The target was a DUF3795 domain-containing protein. Its site consisted of a helical stretch and a loop near the C-terminus.

Target sequence: MRKHYTEELIAPCGMNCNICSGYLALKYKLKNTGIHIPYCKGCRPRDKQCAFLKKRCKRLQNKTVQFCYECPKYPCENLNHIDSRYRTFFQMSFLENLRDIKEYGMEKFLRKEEKKWGCPTCGGVLCCHNGLCFWCDRETLKTKRKLYRWENE

Starting minibinder, 92 residues: GKNKKEYEQEEEILELLRQVRSLLRRVRARIRRRGASGRARRLFRRLRRIYRRLLRIADRVYMGDIALSEAIYQRMLAILKRIKAILQRMLR

In silico complex, binder last:
């Protein structure tokens, strides 16, 4: 069984931390190559108090839900707002991820994500925040002015 | 904070940006597969530049750096609809 992505890196809101810039920077140890992106172990492992969701939601703070679709207010206004941002600027959707997890299960979701975000050149991982492979595109990352930007610079 | 009208206008702009992105990708794929005249390639690059500028304005609105005034909303809406129509024609 391939274990490229793990469920511990899927946040309750549907964020896939396996494809997040902070996690990928840690995974590839990019600071050793002169690329200074803050490292992140993932939202669940570090209990991230993100300003968009966890700081505004008692259920996430108290861990009374494992995924936001378990909340009676789902999909709430805060989730819809950040989902719209990610669909627009980062080409992924929290709501689509949560739907896929609920309908197909975690294992099938992870396998689909690995295919969707796989680097076509090296088999590594494309970052959702900019569409770059953090292994193949390290030279581009060194000169990239806006880390959170998908478009060619 | 934002009222209901402002949220709806913002979401309309974001949806159009997503539609334009999809069209830009389809036109690029067609150009890669079938080639295109120099004029068509220049038009594509110009439309992509305008899209990128509008995307950055939308990001600033989302982050609260600027307000989505009625004037900005109407201008962005008009430009996005025009770009969308041009890209759709390029796919025919």
């Amino acid at each position: 069984m391939r274990k490229h992505y793990t469920e511990e890196l899927i946040a309750p809101c549907g964020m896939n931390c396996n494809i997040c810039s902070g996690y990928l920077a840690l995974k590839y140890k990019l600071k050793n190559t002169g690329i200074h992106i803050p490292y992140c172990k993932g939202c669940r492992p570090r209990d991230k108090q993100c300003a968009f969701l966890k700081k505004r939601c008692k259920r996430l703070q108290n861990k009374t839900v494992q995924f936001c679709y378990e909340c009676p207010k789902y999909p709430c206004e805060n989730l819809n707002h950040i989902d719209s941002r990610y669909r627009t600027f980062f080409q992924m959707s929290f709501l689509e991820n949560l739907r896929d997890i609920k309908e197909y299960g975690m294992e099938k979701f992870l396998r689909k994500e690995e295919k969707k975000w796989g680097c076509p050149t090296c088999g590594g991982v494309l970052c959702c925040h900019n569409g770059l492979c953090f292994w193949c595109d390290r030279e581009t990352l060194k000169t990239k002015r806006k880390l959170y930007r998908w478009e060619n610079e | 904070g934002k009222n209901k009208k402002e949220y709806e206008q913002e979401e309309e702009i974001l949806e159009l940006l997503r539609q334009v992105r999809s069209l830009l990708r389809r036109v690029r794929a067609r150009i890669r597969r079938r080639g295109a005249s120099g004029r068509a390639r220049r038009l594509f690059r110009r439309l992509r530049r305008i899209y990128r500028r509008l995307l950055r304005i939308a990001d600033r609105v989302y982050m609260g750096d600027i307000a989505l005034s009625e004037a900005i909303y109407q201008r962005m809406l008009a430009i996005l609809k025009r770009i969308k129509a041009i890209l759709q024609r390029m796919l025919r």

Binder helices 1 and 2 lay against the target's H81–Q91 segment, surrounding its F89, and helix 2 also reached target R149 and E151. No binder was made or tested; all structures and outcomes were computed. Each step was compared with the parent sequence, the best design so far, which changed only where noted.

## Step 1: position 11

Predicted effect on affinity of E11→F: detrimental. In helix 1, a hydrogen bond to target S84 gave way to packing on that residue, and binder R21 lost contact with target Q91. The ring apparently did not repay these losses.

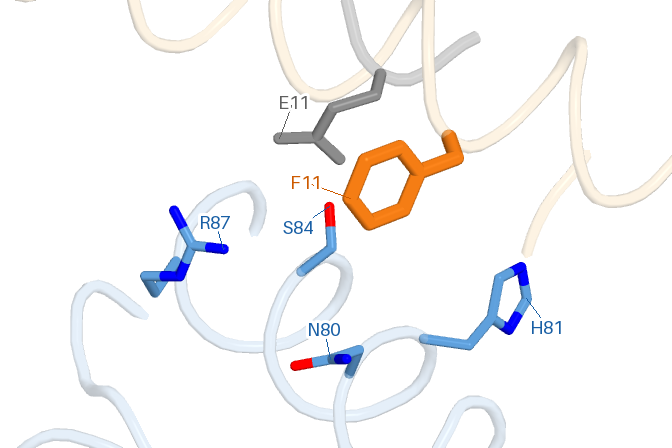
E11→F near target N80, H81, S84 and R87; close-ups show old side chains gray, new ones orange and target residues blue. Dashes in these pictures mark polar contacts in a single prediction; the text follows the consensus of the predictions, so the two can differ.

## Step 2: positions 7, 17 and 58

The model said Y7→P, L17→A and A58→Q greatly weakened the interface. The original residues had touched target H81, T88 and F89, respectively, and the variant had no reliable pose. Proline can disrupt a helix and glutamine may have crowded F89, but no replacement was isolated.

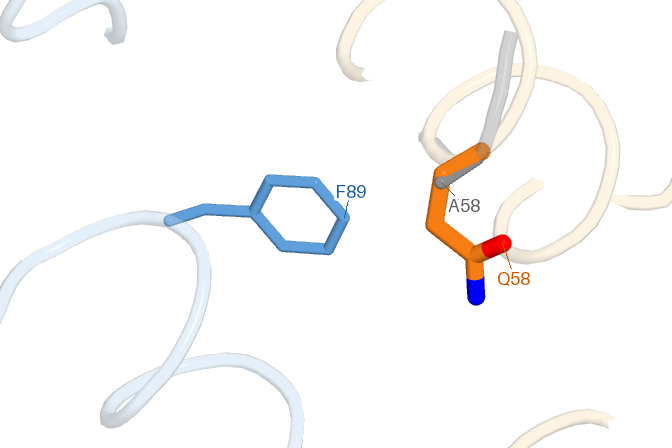
A58→Q beside target F89, overlaid on the parent's pose.

## Step 3: positions 25, 48 and 58

With R25→E, R48→E and A58→G, predicted binding dropped sharply. Binder R25 had hydrogen-bonded to target Q91 and A58 had rested on target F89, while R48 had no steady partner. The variant could not be placed confidently, leaving charge reversal and lost packing both suspect.

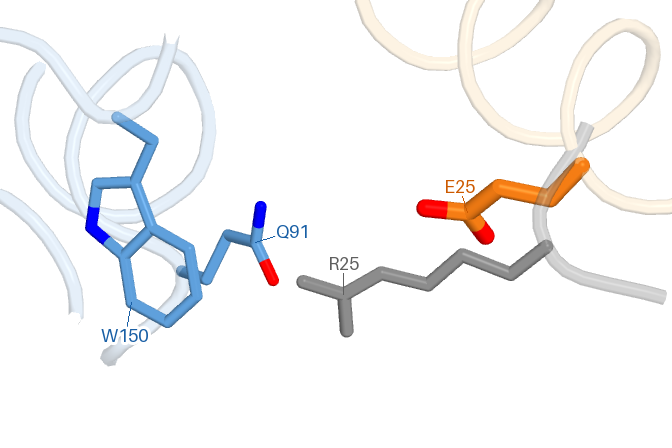
R25→E with target Q91 and W150.

## Step 4: positions 21 and 48

The binder carrying R21→F and R48→E fell far below the parent sequence in predicted binding. Binder R21 had hydrogen-bonded to the backbone of target R87 and T88, which a phenylalanine side chain cannot do. No dependable pose emerged, and R48→E may have contributed.

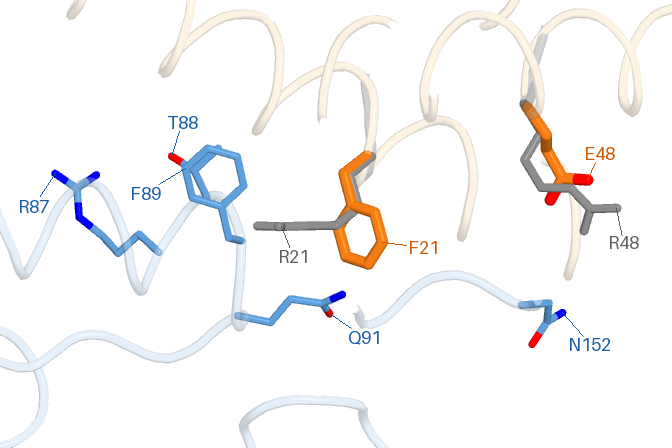
R21→F and R48→E overlaid on the parent's pose, with target R87, T88, F89, Q91 and N152.

## Step 5: positions 28, 56 and 62

Expected effect on affinity of R28→A, R56→S and Y62→L: detrimental. Binder R28 had no stable contact, R56 had lain against the like-charged target R149, and Y62 had covered target F52, H81 and R85. The new pose was uncertain, but lost packing may have outweighed any relief from repulsion.

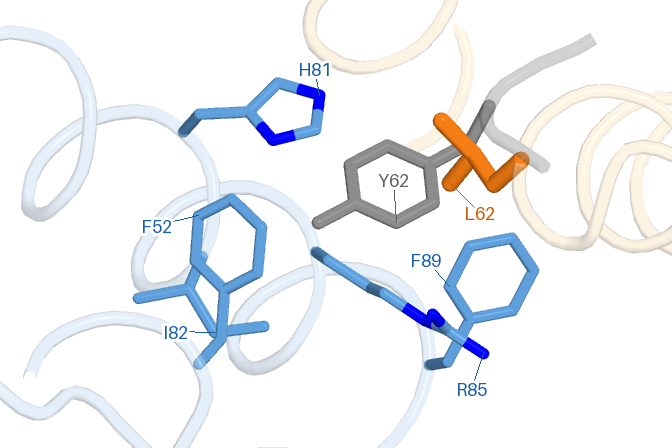
Y62→L among target F52, H81, I82, R85 and F89.

## Step 6: position 59

The model said D59→H left binding about unchanged, so the parent sequence stayed. This helix 2 position kept touching target F89 and swapped a salt bridge with target R85 for a hydrogen bond to the target's Y148 backbone, apparently an even trade.

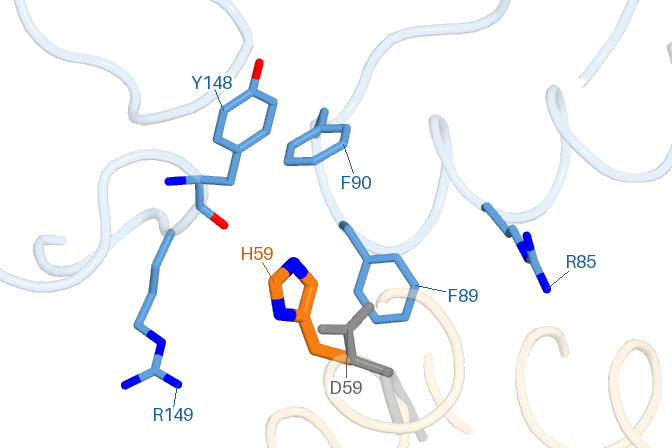
D59→H with target R85, F89, F90, Y148 and R149.

## Step 7: positions 11 and 65

With E11→F and D65→G, predicted binding rose sharply, and this became the parent sequence. Binder F11 now spanned target N80, H81 and S84, while binder M63 gained packing on target R85 and F89. Loop position 65 had no steady target contact before or after. Since E11→F alone had lost ground, glycine's flexibility may have let the helices seat better, though D65→G was never tried alone.

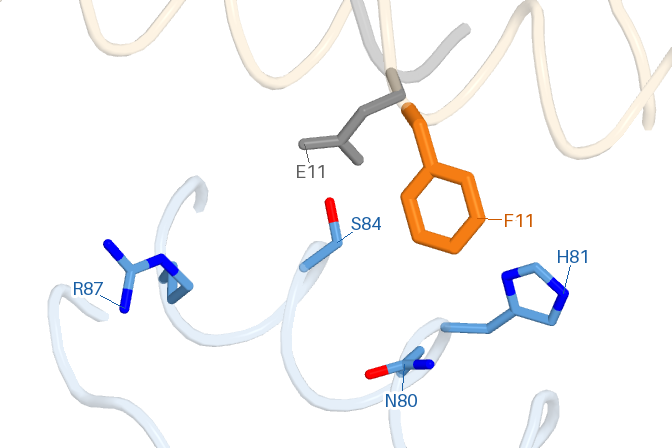
E11→F beside target N80, H81, S84 and R87.

## Step 8: positions 14 and 72

The binder carrying L14→N and I72→Q greatly underperformed the parent sequence in predicted binding. Binder L14 had nestled among target S84, R85, T88 and F89; I72, in helix 3, had no lasting target contact. The pose became unreliable, perhaps because polar side chains harmed the interface, the fold or both.

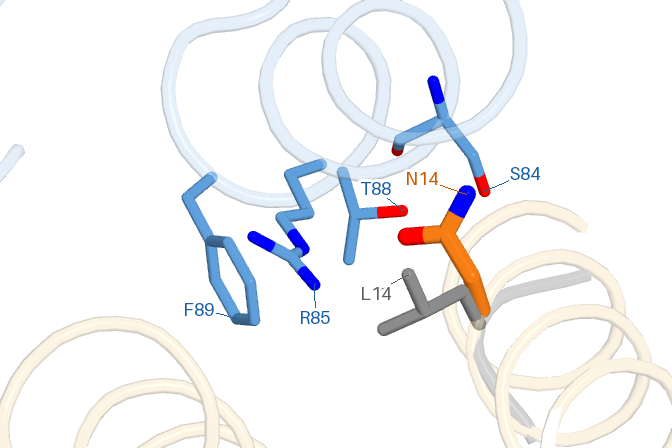
L14→N overlaid on the parent's pose, with target S84, R85, T88 and F89.

## Step 9: positions 11, 14 and 18

Computed effect on affinity of F11→T, L14→I and R18→M: strongly detrimental. These replacements removed the ring, reshaped the central leucine and took away the arginine that hydrogen-bonded to target S84 and T88. No trustworthy pose remained, and their effects could not be separated.

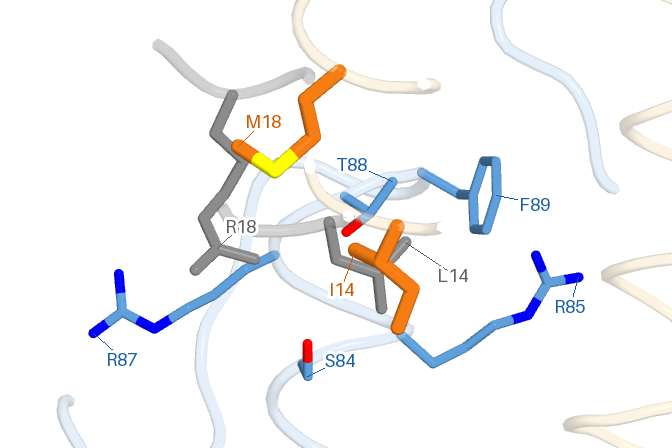
R18→M and L14→I with target S84, R85, R87, T88 and F89.

## Step 10: position 10

The model said E10→R greatly weakened the interface. In the parent sequence, this helix 1 glutamate formed a salt bridge with target R85. Arginine found no steady partner, and binder L14 and M63 also lost their packing on R85, suggesting that like charges disturbed the whole patch.

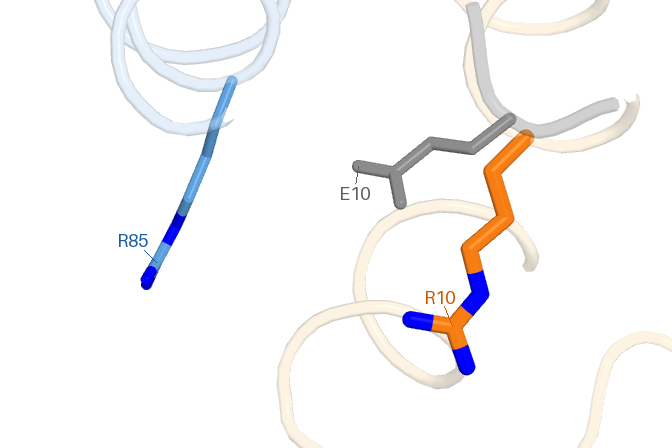
E10→R with target R85.

## Step 11: positions 22, 54 and 59

With S22→A, L54→F and D59→H, predicted binding rose, and all three entered the parent sequence. Binder D59, by then without its salt bridge, had touched only target F89; histidine also reached target F90 and Y148. Positions 22 and 54 stayed off the interface. A ring plausibly suited this aromatic patch, but D59→H alone had earlier been neutral, so the credit remained shared.

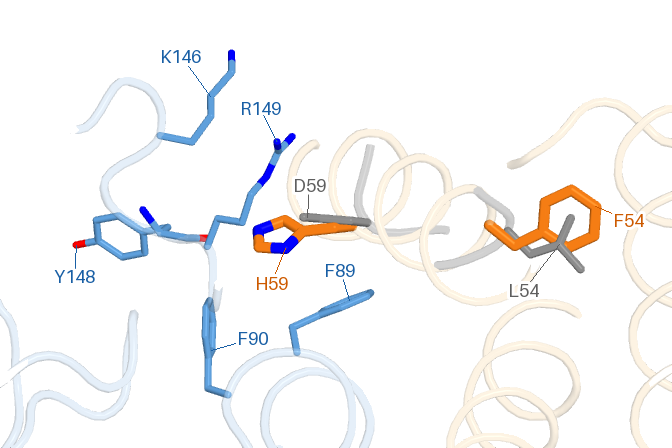
D59→H and L54→F with target F89, F90, K146, Y148 and R149.

## Step 12: positions 25, 56 and 58

The binder carrying R25→T, R56→W and A58→M trailed the parent sequence badly in predicted binding. Threonine lost the hydrogen bond to target Q91, while tryptophan and methionine still touched target R149 and F89, respectively. Binder R48 and R52 lost hydrogen bonds to the backbone of the target's tail, possibly because the added bulk displaced it.

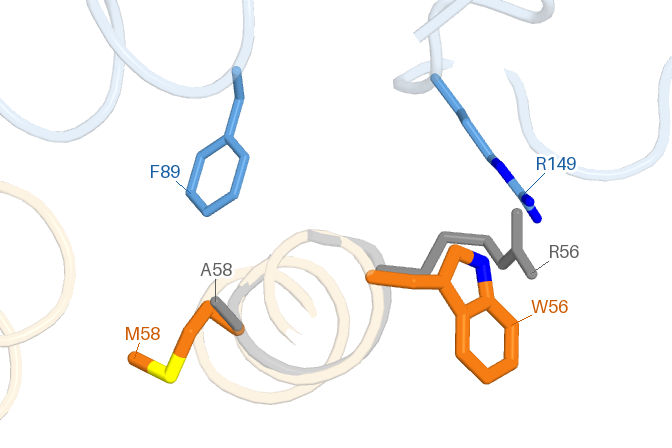
R56→W and A58→M with target F89 and R149.

## Step 13: positions 14 and 17

Predicted effect on affinity of L14→N and L17→Q: detrimental. Both leucines had lain against target T88. The binder adopted a different pose, with N14 on target R87 and Q91, and Q17 hydrogen-bonded to Q91. The amides seemed unable to hold the original hydrophobic patch.

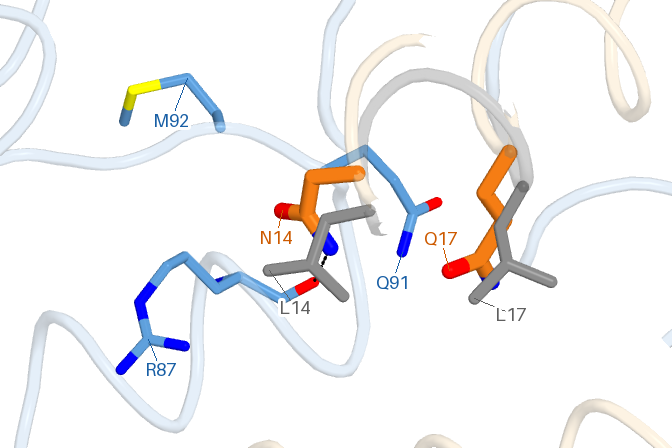
L14→N and L17→Q with target R87, Q91 and M92, the old binder overlaid on the new pose.

## Step 14: positions 11, 59 and 65

The model said F11→E, H59→D and G65→D greatly weakened the interface. These reversions restored binder E11's hydrogen bond to target S84 and D59's salt bridge with target R85. However, the pose shifted, both rings' broader packing disappeared, and binder E10 and L14 lost R85. The recovered polar contacts apparently could not compensate.

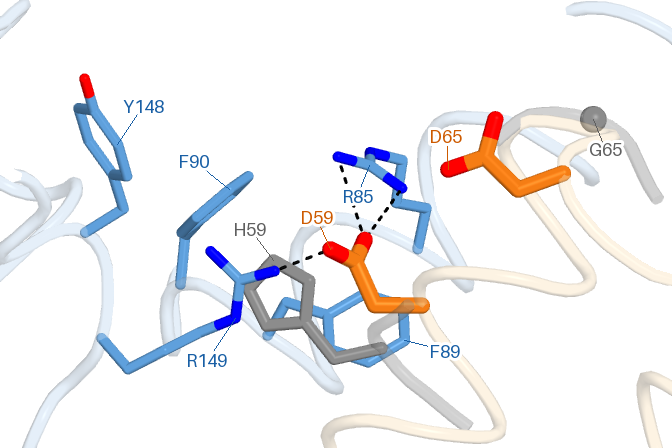
H59→D and G65→D with target R85, F89, F90, Y148 and R149.

## Step 15: position 14

With L14→S, predicted binding dropped steeply and the pose became uncertain. This single replacement isolated the leucine's importance: serine was probably too small and polar to fill the space among target S84, R85, T88 and F89.

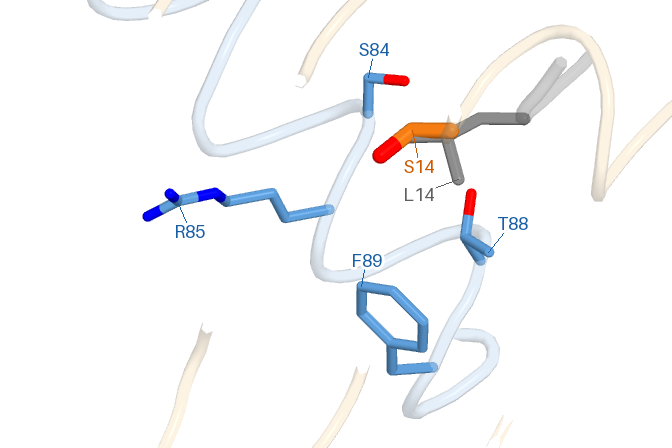
L14→S among target S84, R85, T88 and F89.

## Step 16: position 52

The binder carrying R52→Y outperformed the parent sequence in predicted binding and replaced it. The helix 2 arginine had hydrogen-bonded to the backbone of target E151 and E153. Tyrosine kept a bond to E153 and packed on target N152, while binder R56 gained hydrogen bonds to N152 and the target's W150 backbone. The ring may have helped settle the tail.

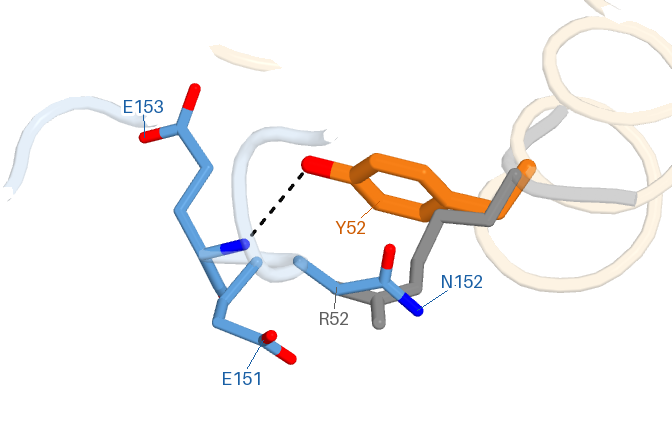
R52→Y with target E151, N152 and E153.

## Step 17: position 7

Expected effect on affinity of Y7→D: detrimental. Aspartate still touched target H81 and added a salt bridge with target R85, but binder R25 lost its hydrogen bond to target Q91 and binder Y52 left target N152. The local contacts did not explain these distant losses.

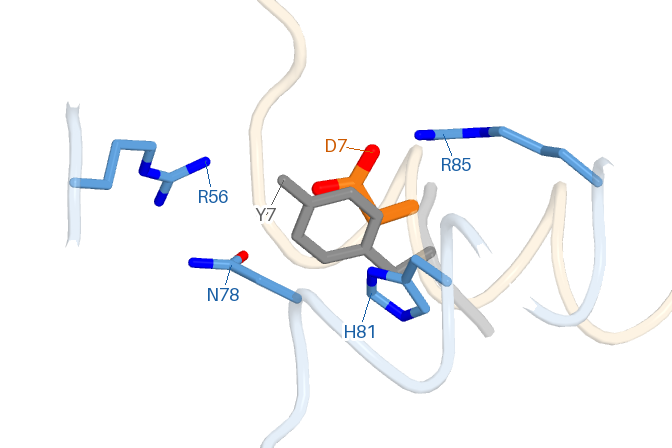
Y7→D with target R56, N78, H81 and R85.

## The resulting design

The best design came from step 16 and carried E11→F, S22→A, R52→Y, L54→F, D59→H and D65→G. Its interface was modelled confidently, and its predicted binding far exceeded that of the starting design.

Final sequence: GKNKKEYEQEFEILELLRQVRALLRRVRARIRRRGASGRARRLFRRLRRIYYRFLRIAHRVYMGGIALSEAIYQRMLAILKRIKAILQRMLR

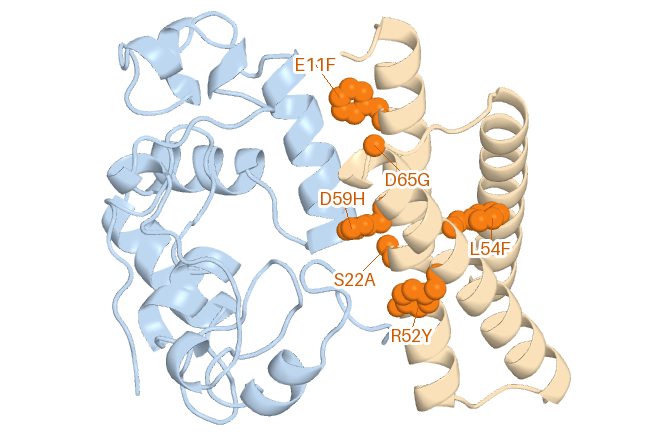
The whole final complex, with the target pale blue, the binder pale orange and side chains differing from the start as orange spheres.

The predictions favored a hydrophobic center on target T88 and F89, built around binder L14 with L17, L55, a small A58 and M63. They also favored an acidic residue at binder position 10 facing target R85, and rings at the edges: Y7 on target H81, Y52 on the target's tail and, within combined replacements, F11 and H59. F11 helped only alongside loop G65. Binder R18, R21 and R25 supplied hydrogen bonds to target S84, R87, T88 and Q91, though none was replaced alone.

The clearest things to avoid were a small polar residue at binder position 14, a positive charge at 10 and aspartate at 7. Every variant altering A58 also fared much worse, always alongside other replacements. An added salt bridge did not by itself ensure better predicted binding.